# Nanobody substitutions against a DUF4864 domain-containing protein

A glutamate sits among hydrophobic neighbours on the strands of the target, a DUF4864 domain-containing protein from Hyphomicrobiales. The site around it includes further acidic residues and the target's C-terminal tail.

Target sequence: MRIPASPCILACLAFTSPLCAHAQSDEDQTQVRTIISRQIAAFEHDDSTAAYSFAAPVLRQAFPTPEDFMASVRSGYSPIYRPKSYSFDGFRTAEGKFIQGVEILGQDGTYWEALYTLVRQDDGTWKIAGCLLVKTAAISA

Starting nanobody: EVQLVESGGGLVQTGDSLRLSCAASGSTSGINVVAWFRQAPGKQRELVARVVVDILTRYADFAKVRFTISRDTAKQTVYLQMSSLRPEDTAVYYCAVVQGIDDYWGQGTQVTVSS

In silico complex, binder last:
Amino acid sequence: MRIPASPCILACLAFTSPLCAHAQSDEDQTQVRTIISRQIAAFEHDDSTAAYSFAAPVLRQAFPTPEDFMASVRSGYSPIYRPKSYSFDGFRTAEGKFIQGVEILGQDGTYWEALYTLVRQDDGTWKIAGCLLVKTAAISA
Amino acid sequence: EVQLVESGGGLVQTGDSLRLSCAASGSTSGINVVAWFRQAPGKQRELVARVVVDILTRYADFAKVRFTISRDTAKQTVYLQMSSLRPEDTAVYYCAVVQGIDDYWGQGTQVTVSS
Repeated sequence: MRIPASPCILACLAFTSPLCAHAQSDEDQTQVRTIISRQIAAFEHDDSTAAYSFAAPVLRQAFPTPEDFMASVRSGYSPIYRPKSYSFDGFRTAEGKFIQGVEILGQDGTYWEALYTLVRQDDGTWKIAGCLLVKTAAISA
Repeated sequence: EVQLVESGGGLVQTGDSLRLSCAASGSTSGINVVAWFRQAPGKQRELVARVVVDILTRYADFAKVRFTISRDTAKQTVYLQMSSLRPEDTAVYYCAVVQGIDDYWGQGTQVTVSS
């Protein structure tokens, strides 16, 4: 059984497959970085509703209200609550998950790596499922 | 508390390869960052390579192609594989880890690359 396998059609699909994967990865990376930036900006303005809007269901189950979420971030995650500065580091992807590293300079001069885990929702958007905060660069001081 | 001991340094020629080892002992659970730094005479200590939670690896620009950091958790050992060594790689190489908020450093191992 021969499939409609015009060499031109197969070559076009093969050629676009690597480009589509690269373009999709770049698009996802841009979306993920935008979501993280917007949440940090929401922390800066103490906008609990906005900050909470980026949270995936697993975080909303752990913190049932925007105020509970914000209080947890304020008390336990001060480097992402009030970064002195931050920059995007590397990332890793797996099916439906995006792990984005963010290098954070804390207000006390301590460096952190924030590993944000984002999960793709049924509507194709990304939501923040968690953040692991790891001290990285007190070594330099 | 963690103790770190580097080994594997020495005198080598330009183009040689060398593997540094960093043996970690003591209370080693919860080490989330492993890193290599180097310090050449008269220069500031600089990052060579770093791994965060075995997920994110960063290399200095001079190391991206020629050096590889790795970790053997069963042996509690961190490695730096160096290839295509150049005289400008001459330095004391330090292993460092972060466990929670605490930093631990080895005493360093000398690498000297002759022309």

All structures and binding effects here are computed, not measured, and may be mistaken. Each variant is compared with the parent sequence, meaning the best design so far. Numbering is sequential along each chain and follows no antibody scheme.

## 1. V52->S

The predicted outcome of V52->S is a large loss of binding. In CDR2 of the binder, V52 rests against target E113 and V134. The serine variant has no reliable modelled pose, so the cause is uncertain, but a small polar side chain probably cannot replace valine's nonpolar packing.

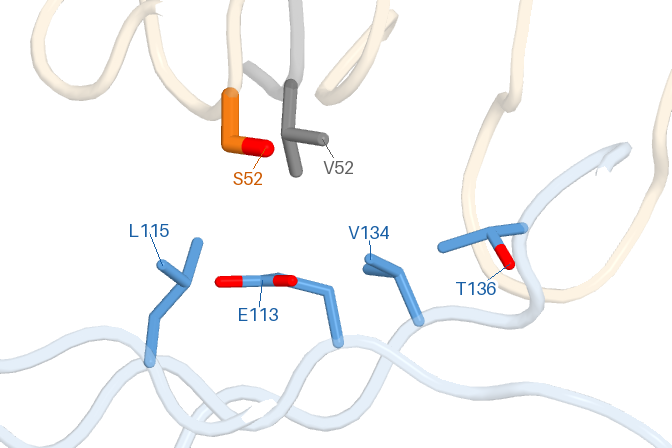
V52->S near target E113, L115, V134 and T136, with the old side chain gray, the new one orange and target residues blue. Dashes in these pictures mark polar contacts in a single prediction; only those that persist from model to model count as bonds in the text.

## 2. D103->L

For the D103->L variant, predicted affinity falls sharply. Binder D103, in CDR3, lies against I139 of the target's tail. Leucine might seem a natural partner for isoleucine, yet the variant cannot be placed on the target with confidence. The original contact does not explain the loss.

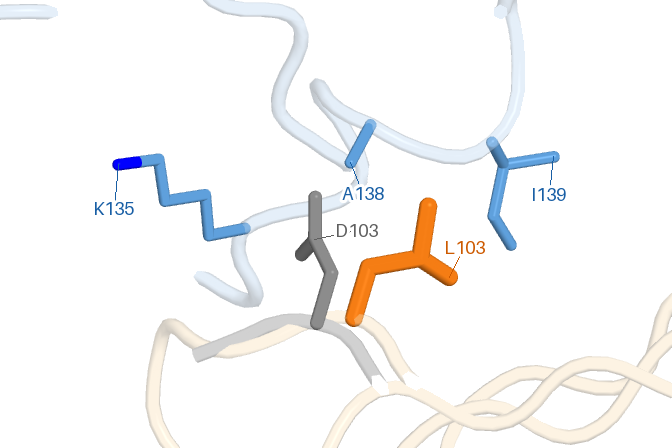
D103->L beside target K135, A138 and I139.

## 3. I55->W

I55->W in CDR2 produces tighter predicted binding. Isoleucine touches target L115 and makes a backbone hydrogen bond to target R92. Tryptophan instead lies against target F91, R92 and I99, while binder L56 shifts from target F91 to D89. The broad ring probably covers this largely nonpolar patch more fully. The substitution is carried forward.

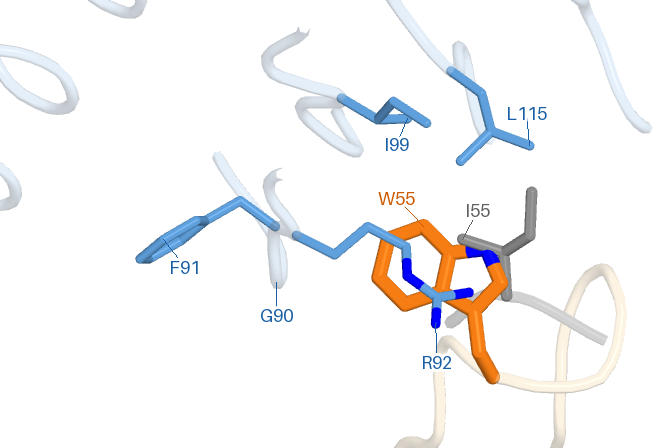
I55->W with target G90, F91, R92, I99 and L115.

## 4. V53->E

The computed outcome of V53->E is no real change in binding. The CDR2 valine touches target L115, and glutamate reaches both L115 and L132. Binder N32 also gains contact with target V134, and binder F37 with target A138. The cost of placing a charge beside leucines may offset the added packing. The parent sequence keeps V53.

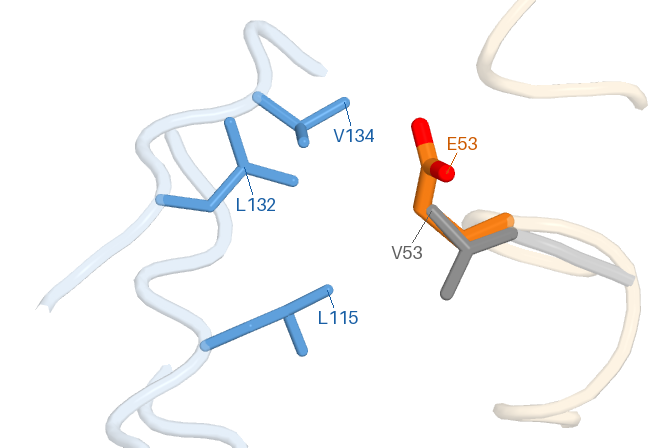
V53->E near target L115, L132 and V134.

## 5. D103->Q

For the D103->Q variant, expected affinity stays level. In the current parent sequence, D103 forms a salt bridge with target K135 and a hydrogen bond to the backbone of target A138. Glutamine keeps the hydrogen bond and trades the salt bridge for contact with target A137, while binder R50 leaves target T136. A neutral polar group apparently suffices here, but it is not adopted.

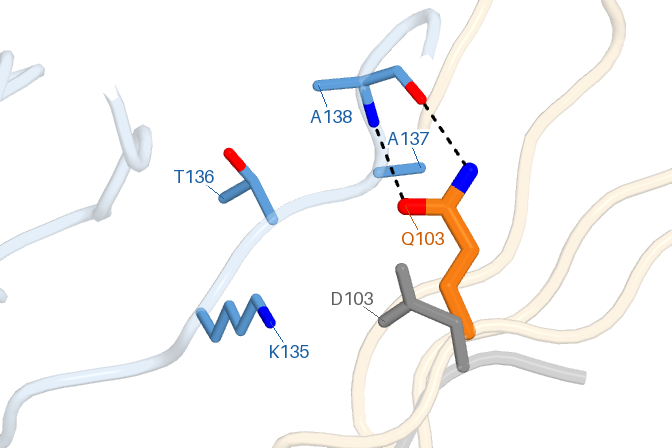
D103->Q alongside target K135, T136, A137 and A138.

## 6. L56->F

L56->F produces much looser predicted binding. This CDR2 leucine fits against target D89, G90 and E113, and no dependable pose emerges with phenylalanine. The shallow space over the glycine may suit leucine while being unable to take a rigid ring.

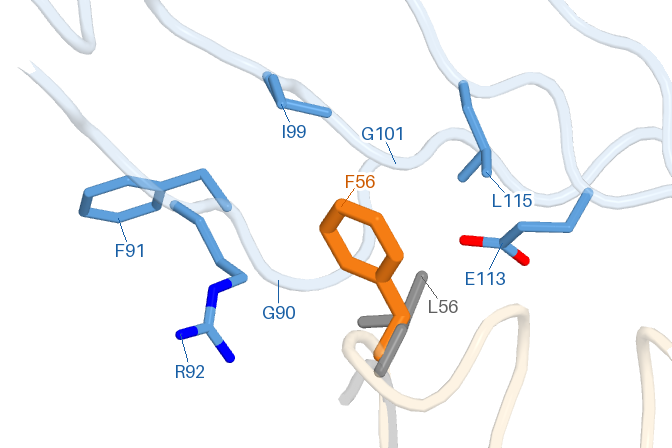
L56->F among target G90, F91, R92, I99, G101, E113 and L115.

## 7. V98->A

The modelled outcome of V98->A is a loss of binding. In CDR3, valine contacts target K135 and T136, whereas alanine only grazes K135. Binder V33 also loses target T136, and binder I101 loses its backbone hydrogen bond to target K135. Bulk at position 98 seems to support the neighbouring contacts.

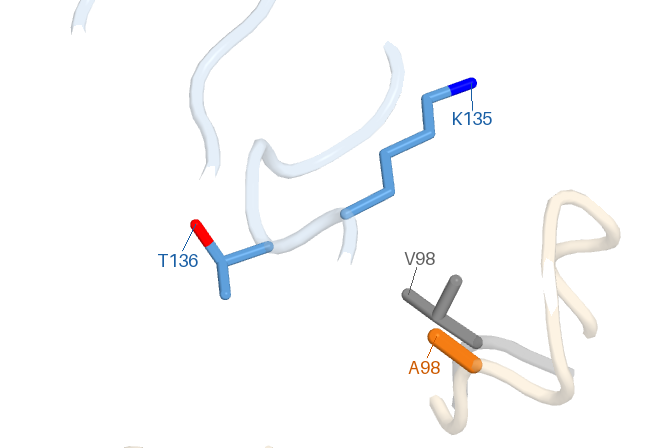
V98->A next to target K135 and T136.

## 8. R58->Q

For the R58->Q variant, predicted affinity drops steeply. The CDR2 arginine forms salt bridges with target D89 and E103, while glutamine makes only glancing contact with target D89 and E113. Binder R50 loses its own bridges to D89 and E113 as well. Removing one positive charge appears to unsettle the wider network over this acidic patch.

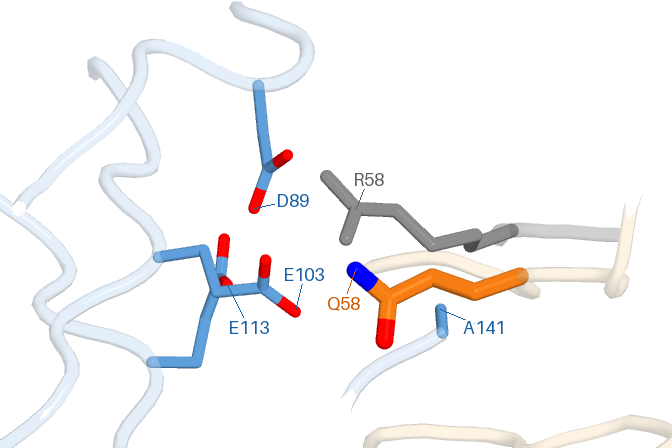
R58->Q with target D89, E103, E113 and A141.

## 9. V33->Y

V33->Y in CDR1 produces tighter computed binding. Valine touches only target T136, and tyrosine extends to A137. Binder N32 also picks up target V134. In exchange, binder R50 loses its salt bridge to target E103 and its contact with T136, and binder I101 loses its backbone hydrogen bond to target K135. Better coverage of the tail plausibly outweighs these losses. Y33 joins W55 in the parent sequence.

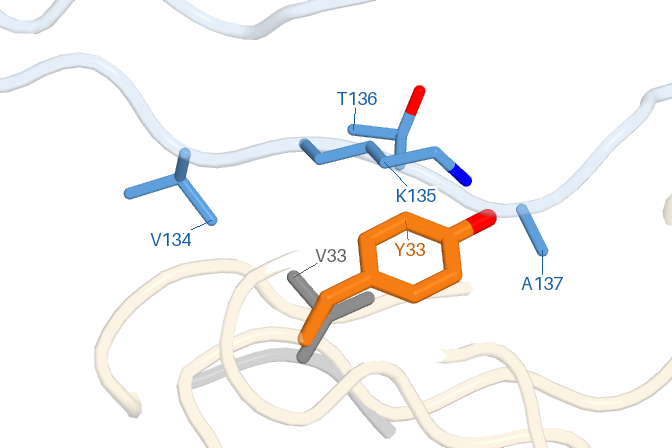
V33->Y beside target V134, K135, T136 and A137.

## 10. V98->I

The predicted outcome of V98->I is a gain in binding. Both CDR3 side chains contact target K135, T136 and A137, and the new interactions arise in the framework. Binder R45 forms a backbone-to-backbone hydrogen bond with target A141, and binder L47 forms another with target I139 while also resting against it. Given alanine's result, fuller packing at position 98 may help seat the tail along the nanobody. I98 is carried forward.

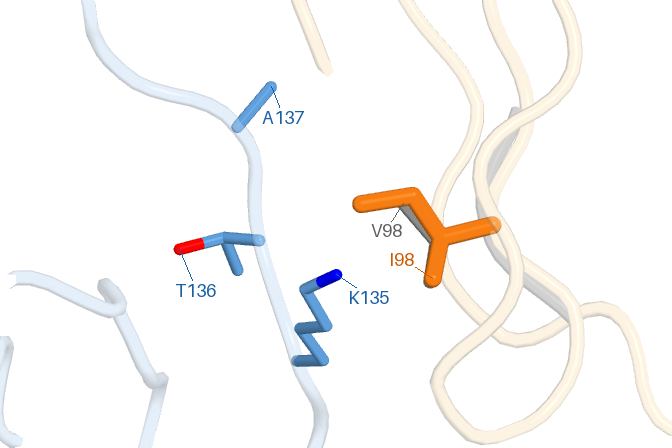
V98->I near target K135, T136 and A137.

## 11. I101->M

For the I101->M variant, modelled affinity is essentially unchanged. Both CDR3 residues touch target K135 and hydrogen-bond to it through the backbone, an interaction that needs no particular side chain. Methionine adds contact with target W112, but binder F37 loses target A137, and the two changes may cancel. The parent sequence keeps I101.

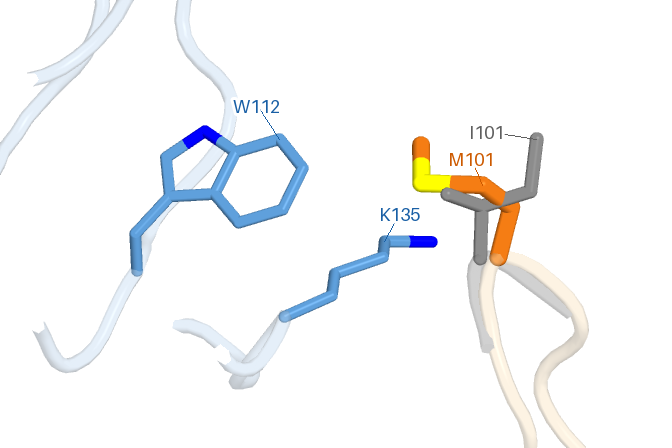
I101->M with target W112 and K135.

## 12. D103->L

D103->L, now made alongside Y33, W55 and I98, produces far looser predicted binding. Aspartate pairs with target K135, and the leucine variant again yields no trustworthy pose. Since glutamine was tolerated earlier, the likelier problem is lost polarity or leucine's branched shape, rather than lost charge alone.

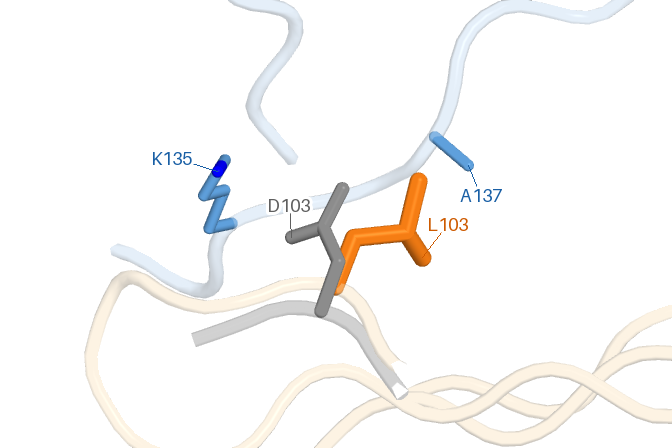
D103->L laid onto the earlier design's pose, near target K135 and A137.

## 13. R58->F

The expected outcome of R58->F is a loss of binding. Phenylalanine gives up the salt bridges to target D89 and E103 and touches target I139 instead. Binder R45 and L47 lose their backbone bonds to the tail, and binder F37 loses target A137. As with glutamine, an uncharged residue seems a poor match for the acidic patch.

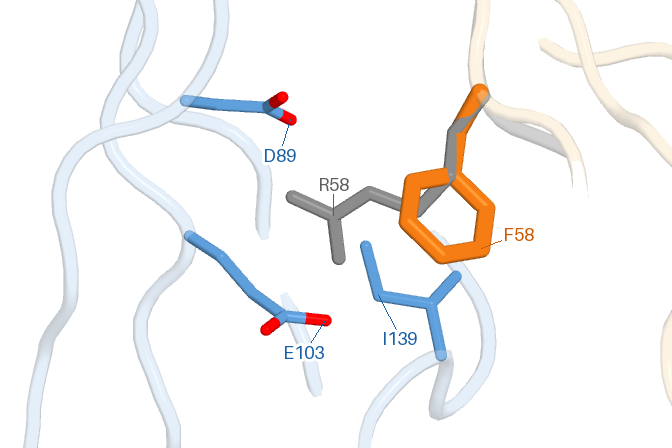
R58->F beside target D89, E103 and I139.

## 14. L56->S

For the L56->S variant, computed affinity falls a long way. Leucine covers target D89, G90 and E113, while serine leaves the binder without a convincing placement. Together with the phenylalanine result, this suggests that the position needs a nonpolar side chain of closely matched size.

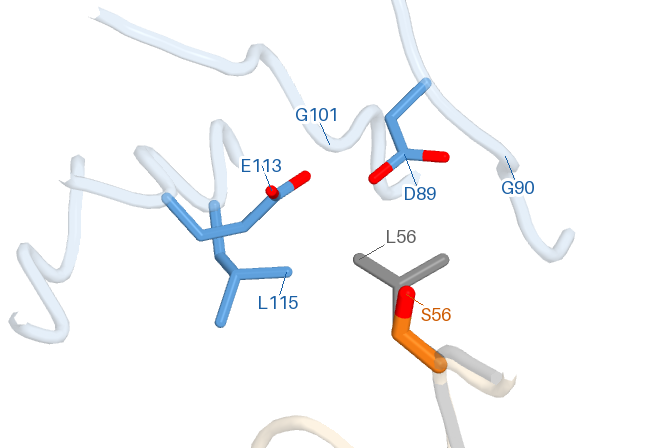
L56->S laid onto the earlier design's pose, with target D89, G90, G101, E113 and L115.

## 15. W55->E

W55->E produces much weaker predicted binding. Tryptophan spans target F91, R92, I99 and L115, and the glutamate variant has no reliable pose. Although glutamate could in principle pair with target R92, it probably sacrifices too much packing and puts a charge on a mostly hydrophobic surface.

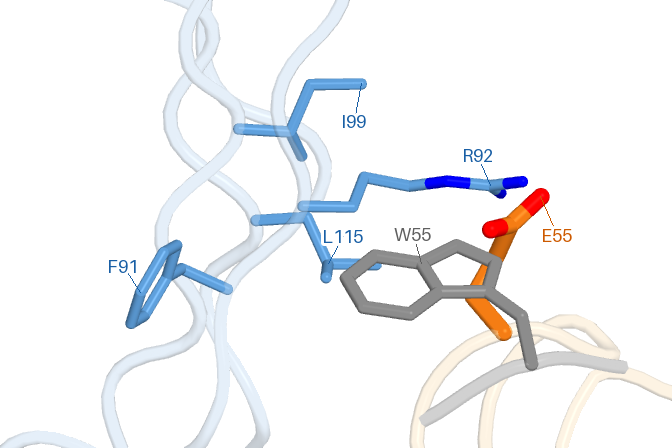
W55->E laid onto the earlier design's pose, near target F91, R92, I99 and L115.

## What the target wants from a binder

The best design is V33->Y/I55->W/V98->I. It is predicted to bind far better than the starting nanobody, and its interface is modelled with confidence.

Final sequence: EVQLVESGGGLVQTGDSLRLSCAASGSTSGINYVAWFRQAPGKQRELVARVVVDWLTRYADFAKVRFTISRDTAKQTVYLQMSSLRPEDTAVYYCAVIQGIDDYWGQGTQVTVSS

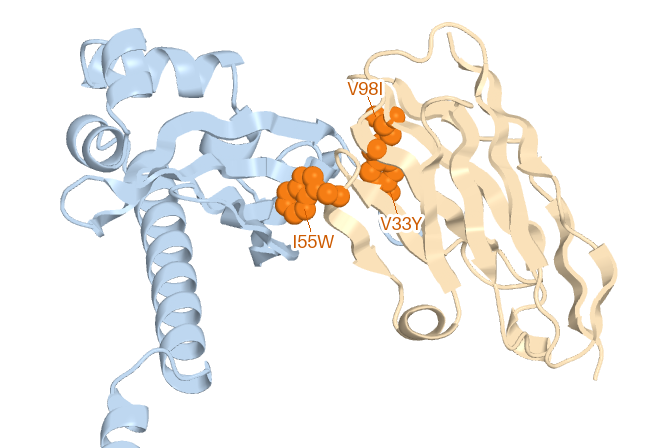
The whole final complex, with the target pale blue, the binder pale orange and side chains that differ from the start as orange spheres.

On the target's strands, the predictions favor positive charge facing D89, E103 and E113, supplied by binder R58 and by R50, which was never varied. They favor a large aromatic at binder position 55, over target F91, R92, I99 and L115, and well-fitted aliphatic residues nearby, with valine at binder position 52 and leucine at 56.

Along the target's tail, they favor tyrosine at binder position 33, isoleucine at 98 and a polar residue such as aspartate or glutamine at 103. Framework residues R45 and L47 add backbone hydrogen bonds. Binder positions 53 and 101 each tolerate the one alternative tried, without benefit.

The predictions argue against removing the binder's charge at 58, shrinking 52, 56 or 98, and placing phenylalanine at 56, glutamate at 55 or leucine at 103.